How does an antibody grip a surface made largely of glutamines and charged side chains, all of them comfortable in water, with only a few nonpolar groups among them? That is the problem posed by this site, mostly helical with a strand alongside, on a toxin-antitoxin system's cytotoxic translational repressor from Nostocales.

Here is the target: MSYQVQVLSTAVQQIERLNSQVQQQVMKKLEDLASNPIPEGARNLAVGENLYLVVINEYRIVYHIQEQDLLITVTKVAHSQDY

And here is the starting Fv: VH: EVQLQESGPSLVKPSQTLSLTCSVTGDTSTAVRWSWIRKFPGNKLEYMGYILLSGNTDYHPSLKSRISITRDTSKNQHYLQLSSVTTEDTATYYCANLMTFYWGEGTLVTVSA VL: DIVLTQSPATLSVTPGDSVSLSCRASQSVDDLLHWYQQKSHESPRLLIKYATTLQSGIPSRFSGSGSGTDFTLSINSVETEDFGMYFCQQGYSDLRTFGGGTKLEIK

The two are predicted to dock like this:
Amino acid sequence: MSYQVQVLSTAVQQIERLNSQVQQQVMKKLEDLASNPIPEGARNLAVGENLYLVVINEYRIVYHIQEQDLLITVTKVAHSQDY
Amino acid sequence: EVQLQESGPSLVKPSQTLSLTCSVTGDTSTAVRWSWIRKFPGNKLEYMGYILLSGNTDYHPSLKSRISITRDTSKNQHYLQLSSVTTEDTATYYCANLMTFYWGEGTLVTVSA
Amino acid sequence: DIVLTQSPATLSVTPGDSVSLSCRASQSVDDLLHWYQQKSHESPRLLIKYATTLQSGIPSRFSGSGSGTDFTLSINSVETEDFGMYFCQQGYSDLRTFGGGTKLEIK
């Protein structure tokens, strides 16, 4: 079973400001997270709150995992320079 | 699960404006952009353009002078307008999200006198 | 614009044959190259995404390879339901582009 992925509206706005190839790479990463929510290289940002970060080139995706609901919520997508 | 459905007239006269609606249902929380594509007789596909959630657009250079893509977020609808049509605009028109790989069923629009 | 050149334009085969369809990009598109099948009066059906990833529900006789500029769709042991048009599409540039298509037809 895979996770459902939701993206907060503020994170959608962040994604649409990226150039096209990065937008597509973000969508690919979100597909991968649905089947593997904590891949190699993912960092736990807040123990006990299930908040994680993964990196794509110069960009970071911050997301929350609700294991009981099989739900991933993407809260932020930002250039590493803006972090 | 996302569903897209095109609607609009199937016959348009030369020099008129072709107007189509894409209605989107289901989970759109990952949608960033919506696209229009057409397939000509002879099975050639043309990417016409896209609209972002912000309302920003970009269009195929050959269509820029006569295409408009707009949206109504409250209705989950996106619209295509193509002005000054000729018989060469006869095609099946699709709306799609090419980042998540959802396509509408397509609607054939014939431009004929 | 990124031009995608598909070859051959037409491939005539007997069921059971194995075939390869080529898509060549005018510049690198990384792995952001997708393959679709389209039969008459149907919407395009995604087969392979990101050059090599088989879409859920697609038979394993389909596979994709390549990166950058040269991409291949392979069909191992063509079945009668596989005849139709095949398109590649790049997801790299803001304005997407499609290849000219390969028609797979019965010999």

Residues are numbered sequentially along each chain, with no antibody numbering scheme. Every structure and every verdict on binding comes from computation, and none from experiment. Each trial is built on, and compared with, the best design so far, the incumbent.

We begin with VL K49R, and computed binding stays about level. The lysine at this framework position lies against target E31 and forms a salt bridge with it. Arginine does the same, so either cation seems to serve. We keep the lysine.

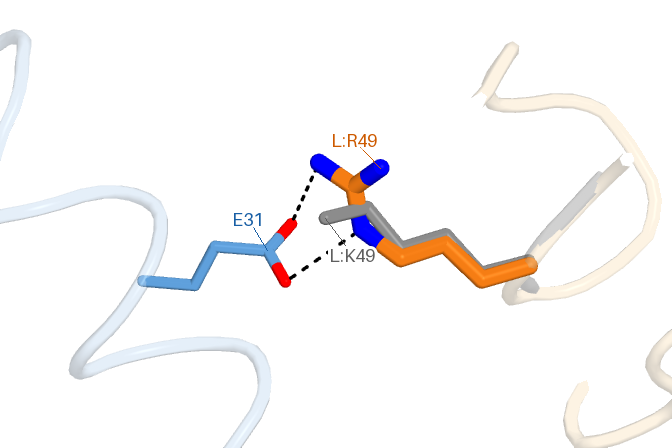
VL K49R beside target E31, with the old side chain gray, the new one orange and target residues blue. In every panel, a dashed line is a polar contact in that particular model; the discussion ignores those that don't recur across predictions.

VH V32F outperforms the starting design in silico. In CDR-H1, valine touches target I15 and E16, while phenylalanine also reaches V12 and M27. The ring probably helps by covering more of the site's scarce nonpolar surface. VH S54 loses a hydrogen bond to target E16, and VL D94 gains one to S20. This design becomes the incumbent.

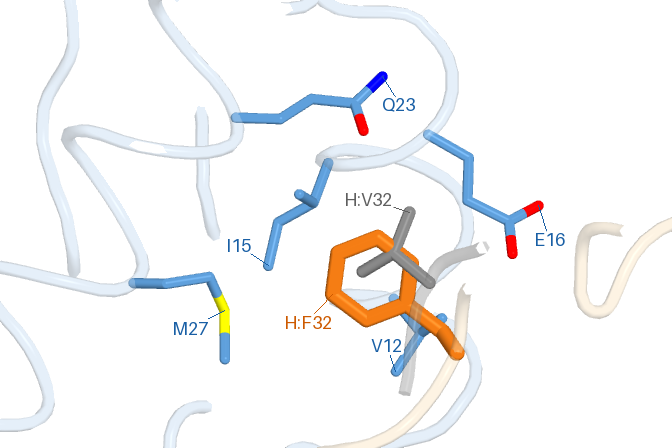
VH V32F with target V12, I15, E16, Q23 and M27.

With VL D31L, computed binding goes down sharply. The CDR-L1 aspartate forms a salt bridge with target K28, whereas leucine finds no lasting contact. Removing the lysine's charge partner is the likely cost.

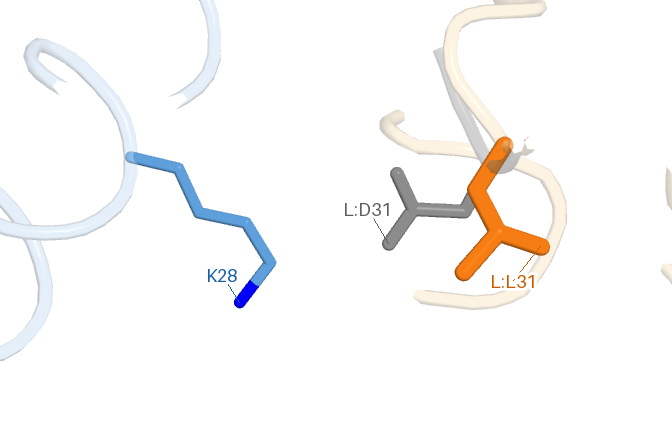
VL D31L near target K28.

VH L52H underperforms badly in silico. Like leucine, histidine rests against target E16 from CDR-H2, and it adds a hydrogen bond to Q23. But in CDR-H1, VH S29, T30 and F32 lose their contacts with target Q6, V5 and E16, respectively. A polar ring here may unsettle the neighboring loop by more than its new bond is worth.

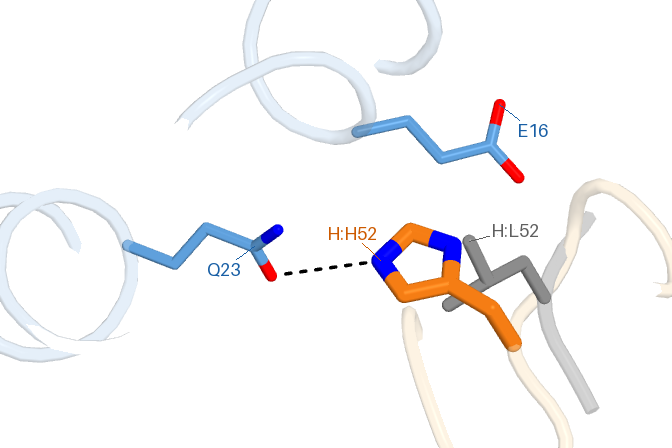
VH L52H with target E16 and Q23.

VH F101L leaves computed binding essentially unchanged. This CDR-H3 phenylalanine only grazes target Q24 and E31, and leucine has no consistent contact at all. Other contacts shuffle, but the position looks peripheral, and the incumbent stays.

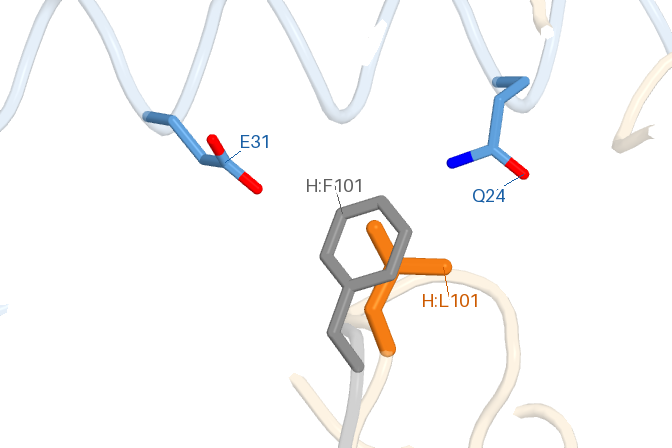
VH F101L near target Q24 and E31.

For the pair VH L53R + VL Y92L, computed binding goes down steeply. Arginine preserves the CDR-H2 leucine's contact with target V12 and its backbone hydrogen bond to E16. In CDR-L3, the new leucine still touches target Q21, but the backbone hydrogen bonds that Y92 makes to S20 and Q21 disappear. Those losses could matter, as could a charge beside a valine, and we cannot separate the two swaps.

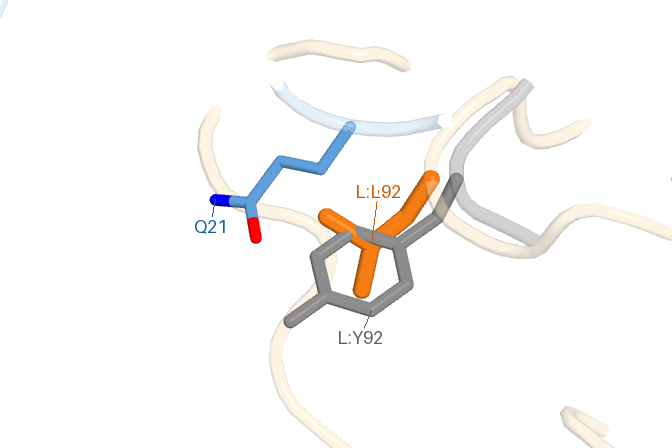
VL Y92L, one swap of the pair, beside target Q21.

VL Y50M underperforms the incumbent by a wide margin in silico. The CDR-L2 tyrosine lies against target Q24 and K28 and hydrogen-bonds to Q24. With methionine, the prediction settles on no reliable complex, so we have no new contacts to read. A flexible chain may be a poor substitute for a flat, rigid ring.

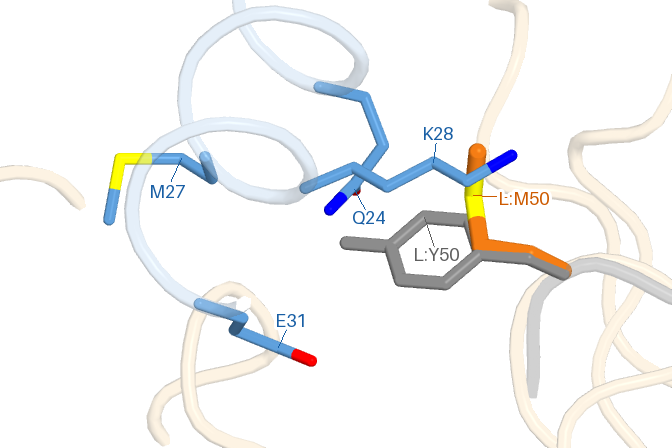
VL Y50M laid onto the earlier design's pose, with target Q24, M27, K28 and E31.

At the same position, VL Y50N sends computed binding far down, again without a trustworthy pose. Asparagine can form hydrogen bonds, but it lacks the tyrosine's reach and its broad face against target Q24 and K28. Polarity alone appears insufficient.

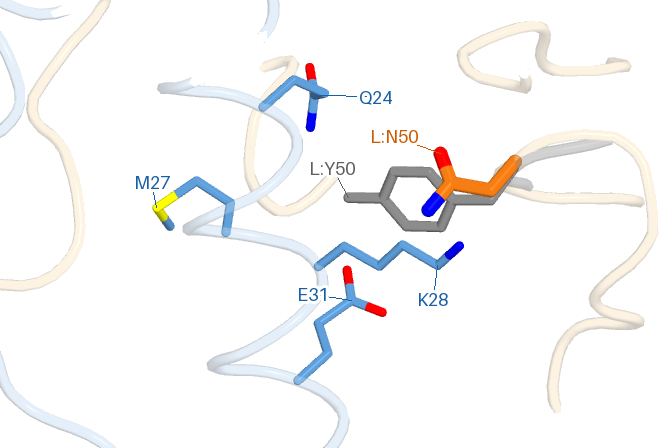
VL Y50N laid onto the earlier design's pose, with target Q24, M27, K28 and E31.

VH T30V performs on a par with the incumbent in silico. Threonine in CDR-H1 runs along the target strand at V5, Q6 and V7. The similarly shaped valine keeps V7 and trades the others for M27. It looks like an even exchange, and threonine stays.

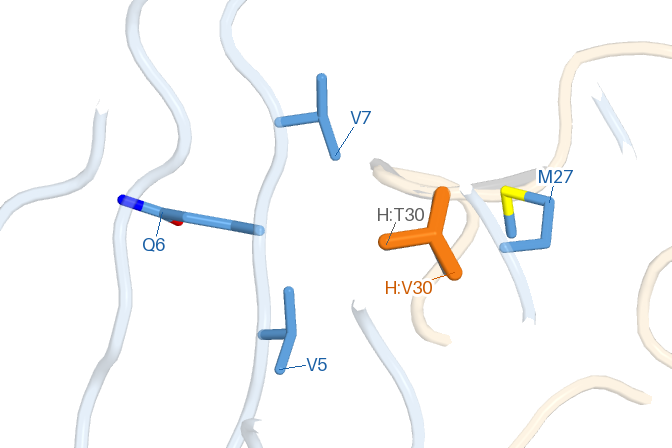
VH T30V with target V5, Q6, V7 and M27.

With VH L52F, computed binding goes up. Leucine touches only target E16, while phenylalanine spans E16 and Q23. These polar residues have methylene groups in their side chains, against which a large nonpolar ring can plausibly settle. Nearby hydrogen bonds rearrange: VH S29 and S54 gain bonds to target V5 and E16, while VH R33 and L53 lose theirs to Q23 and E16. The incumbent now carries VH V32F + L52F.

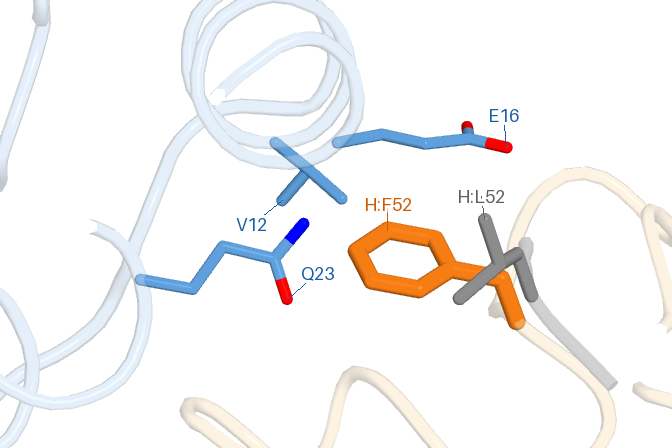
VH L52F with target V12, E16 and Q23.

VL Y92V makes no real difference to computed binding. Valine retains the backbone hydrogen bonds to target S20 and Q21 and still leans on Q21. The position seems to work mainly through its backbone, with no need for the ring. The swap is set aside.

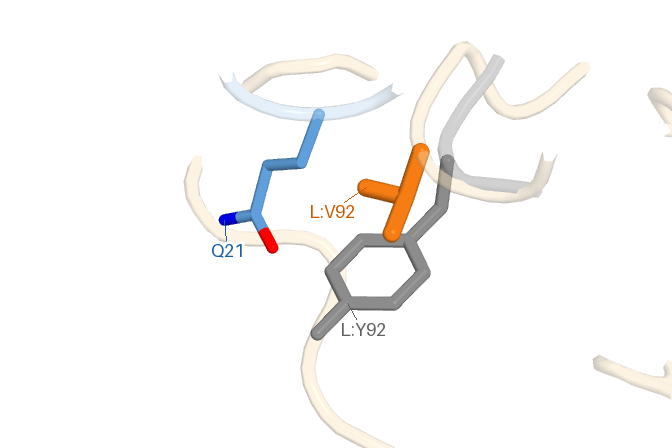
VL Y92V beside target Q21.

VL Y92H likewise ties with the incumbent in silico. Histidine keeps the tyrosine's contacts and adds a hydrogen bond to target Q21. That bond brings no evident gain, perhaps because it only replaces one with water.

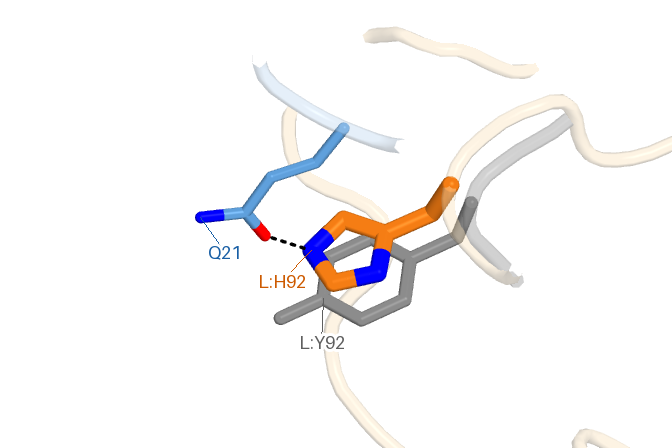
VL Y92H beside target Q21.

Under VH F52V, computed binding goes down. Valine still touches target E16 but falls short of Q23. VH R33, L53 and S54 pick up hydrogen bonds to the target, and VH N56 loses one. The gains do not compensate, which suggests that the ring's wider nonpolar coverage matters more.

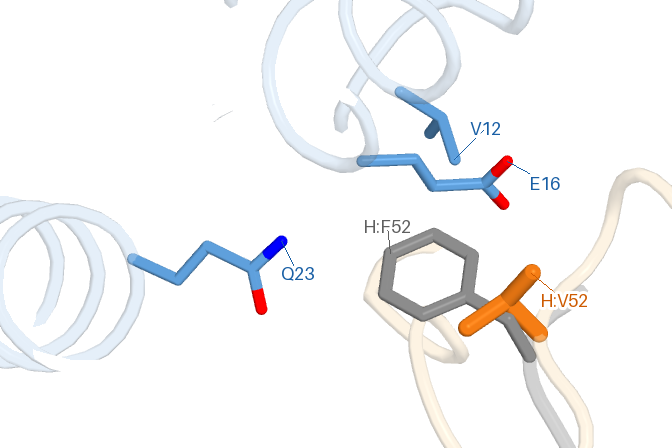
VH F52V with target V12, E16 and Q23.

VL Y92V + R96F outperforms the incumbent in silico. Valine keeps the contact and backbone pairing with target Q21, though the bond to S20 goes. Arginine, also in CDR-L3, hydrogen-bonds to target S20 and Q24, and phenylalanine instead lies against both. VH R33 now bonds to target S20 and Q23, while VH F32 leaves V7 and V12 and meets Q23.

Since Y92V alone is neutral, the gain probably comes from R96F, although we only see it alongside the valine. The ring may cover this spot without the cost of stripping water from a charged group. Both swaps are carried forward.

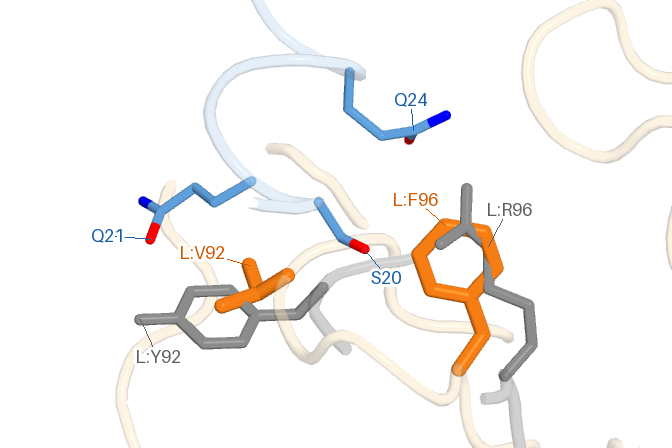
VL Y92V + R96F with target S20, Q21 and Q24.

VL Y50K drives computed binding down heavily. In this incumbent the tyrosine rests on target K28, whereas lysine holds no stable contact. The VH contacts shift too, with D27 and R33 losing hydrogen bonds to target Q4 and Q23. Repulsion from K28 may contribute, but what all three replacements share is the loss of the aromatic ring.

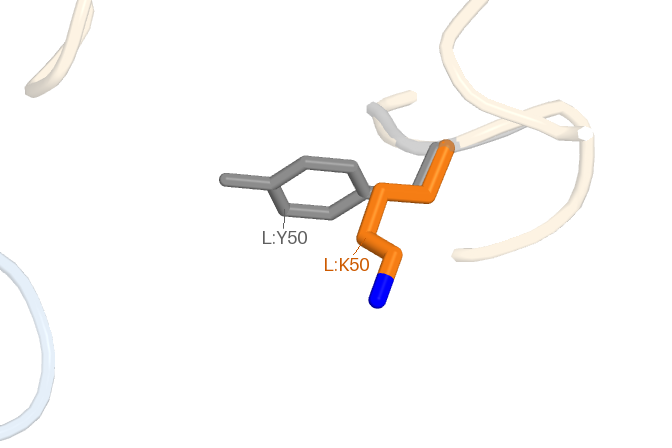
VL Y50K, with the old binder laid onto the new pose.

VH F52E + VL D94N underperforms in silico. Glutamate gives up the phenylalanine's contact with target Q23 and puts a negative charge close to E16. In CDR-L3, the aspartate hydrogen-bonds to both the side chain and backbone of target S20, which asparagine merely brushes. Either change could explain the decline, and the incumbent stands.

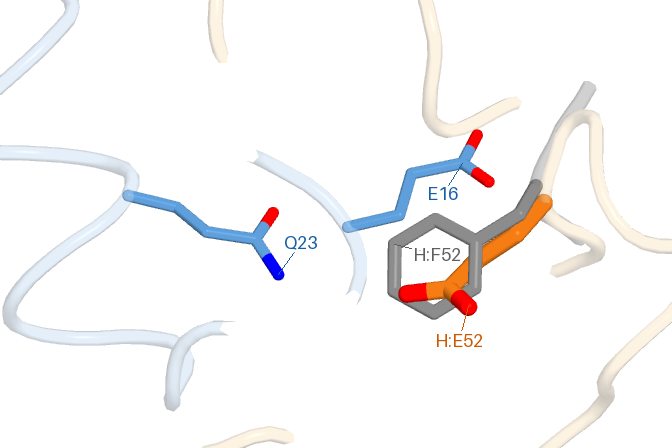
VH F52E, one swap of the pair, with target E16 and Q23.

The best design overall therefore carries VH V32F + L52F and VL Y92V + R96F. It far outperforms the start in silico, and its interface is predicted with confidence.

Its sequence is: VH: EVQLQESGPSLVKPSQTLSLTCSVTGDTSTAFRWSWIRKFPGNKLEYMGYIFLSGNTDYHPSLKSRISITRDTSKNQHYLQLSSVTTEDTATYYCANLMTFYWGEGTLVTVSA VL: DIVLTQSPATLSVTPGDSVSLSCRASQSVDDLLHWYQQKSHESPRLLIKYATTLQSGIPSRFSGSGSGTDFTLSINSVETEDFGMYFCQQGVSDLFTFGGGTKLEIK

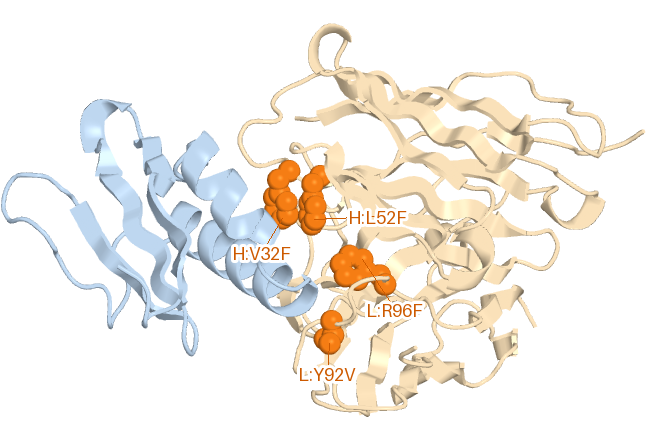
The whole final complex, with the target pale blue, the binder pale orange and the side chains that differ from the start as orange spheres.

So what does this target want? The predictions favor aromatic faces laid across its helices: VH F32 on target I15, Q23 and M27, VH F52 on E16 and Q23, VL Y50 on K28, and probably VL F96 on S20 and Q24.

Around those rings, they favor keeping complementary charges, with VL D31 facing target K28 and either lysine or arginine at VL 49 facing E31. The modelled interface also includes hydrogen bonds from VH R33 and VL D94 to target S20, and backbone pairing between VL 92 and Q21. There is latitude at VL 92, which accepts tyrosine, valine or histidine, and some at VH 30 and 101.

The predictions argue against removing the ring at VL 50, making VL 31 nonpolar, or putting a small or polar side chain at VH 52. Even on this polar site, they tend to reward well-placed nonpolar coverage more than an extra hydrogen bond.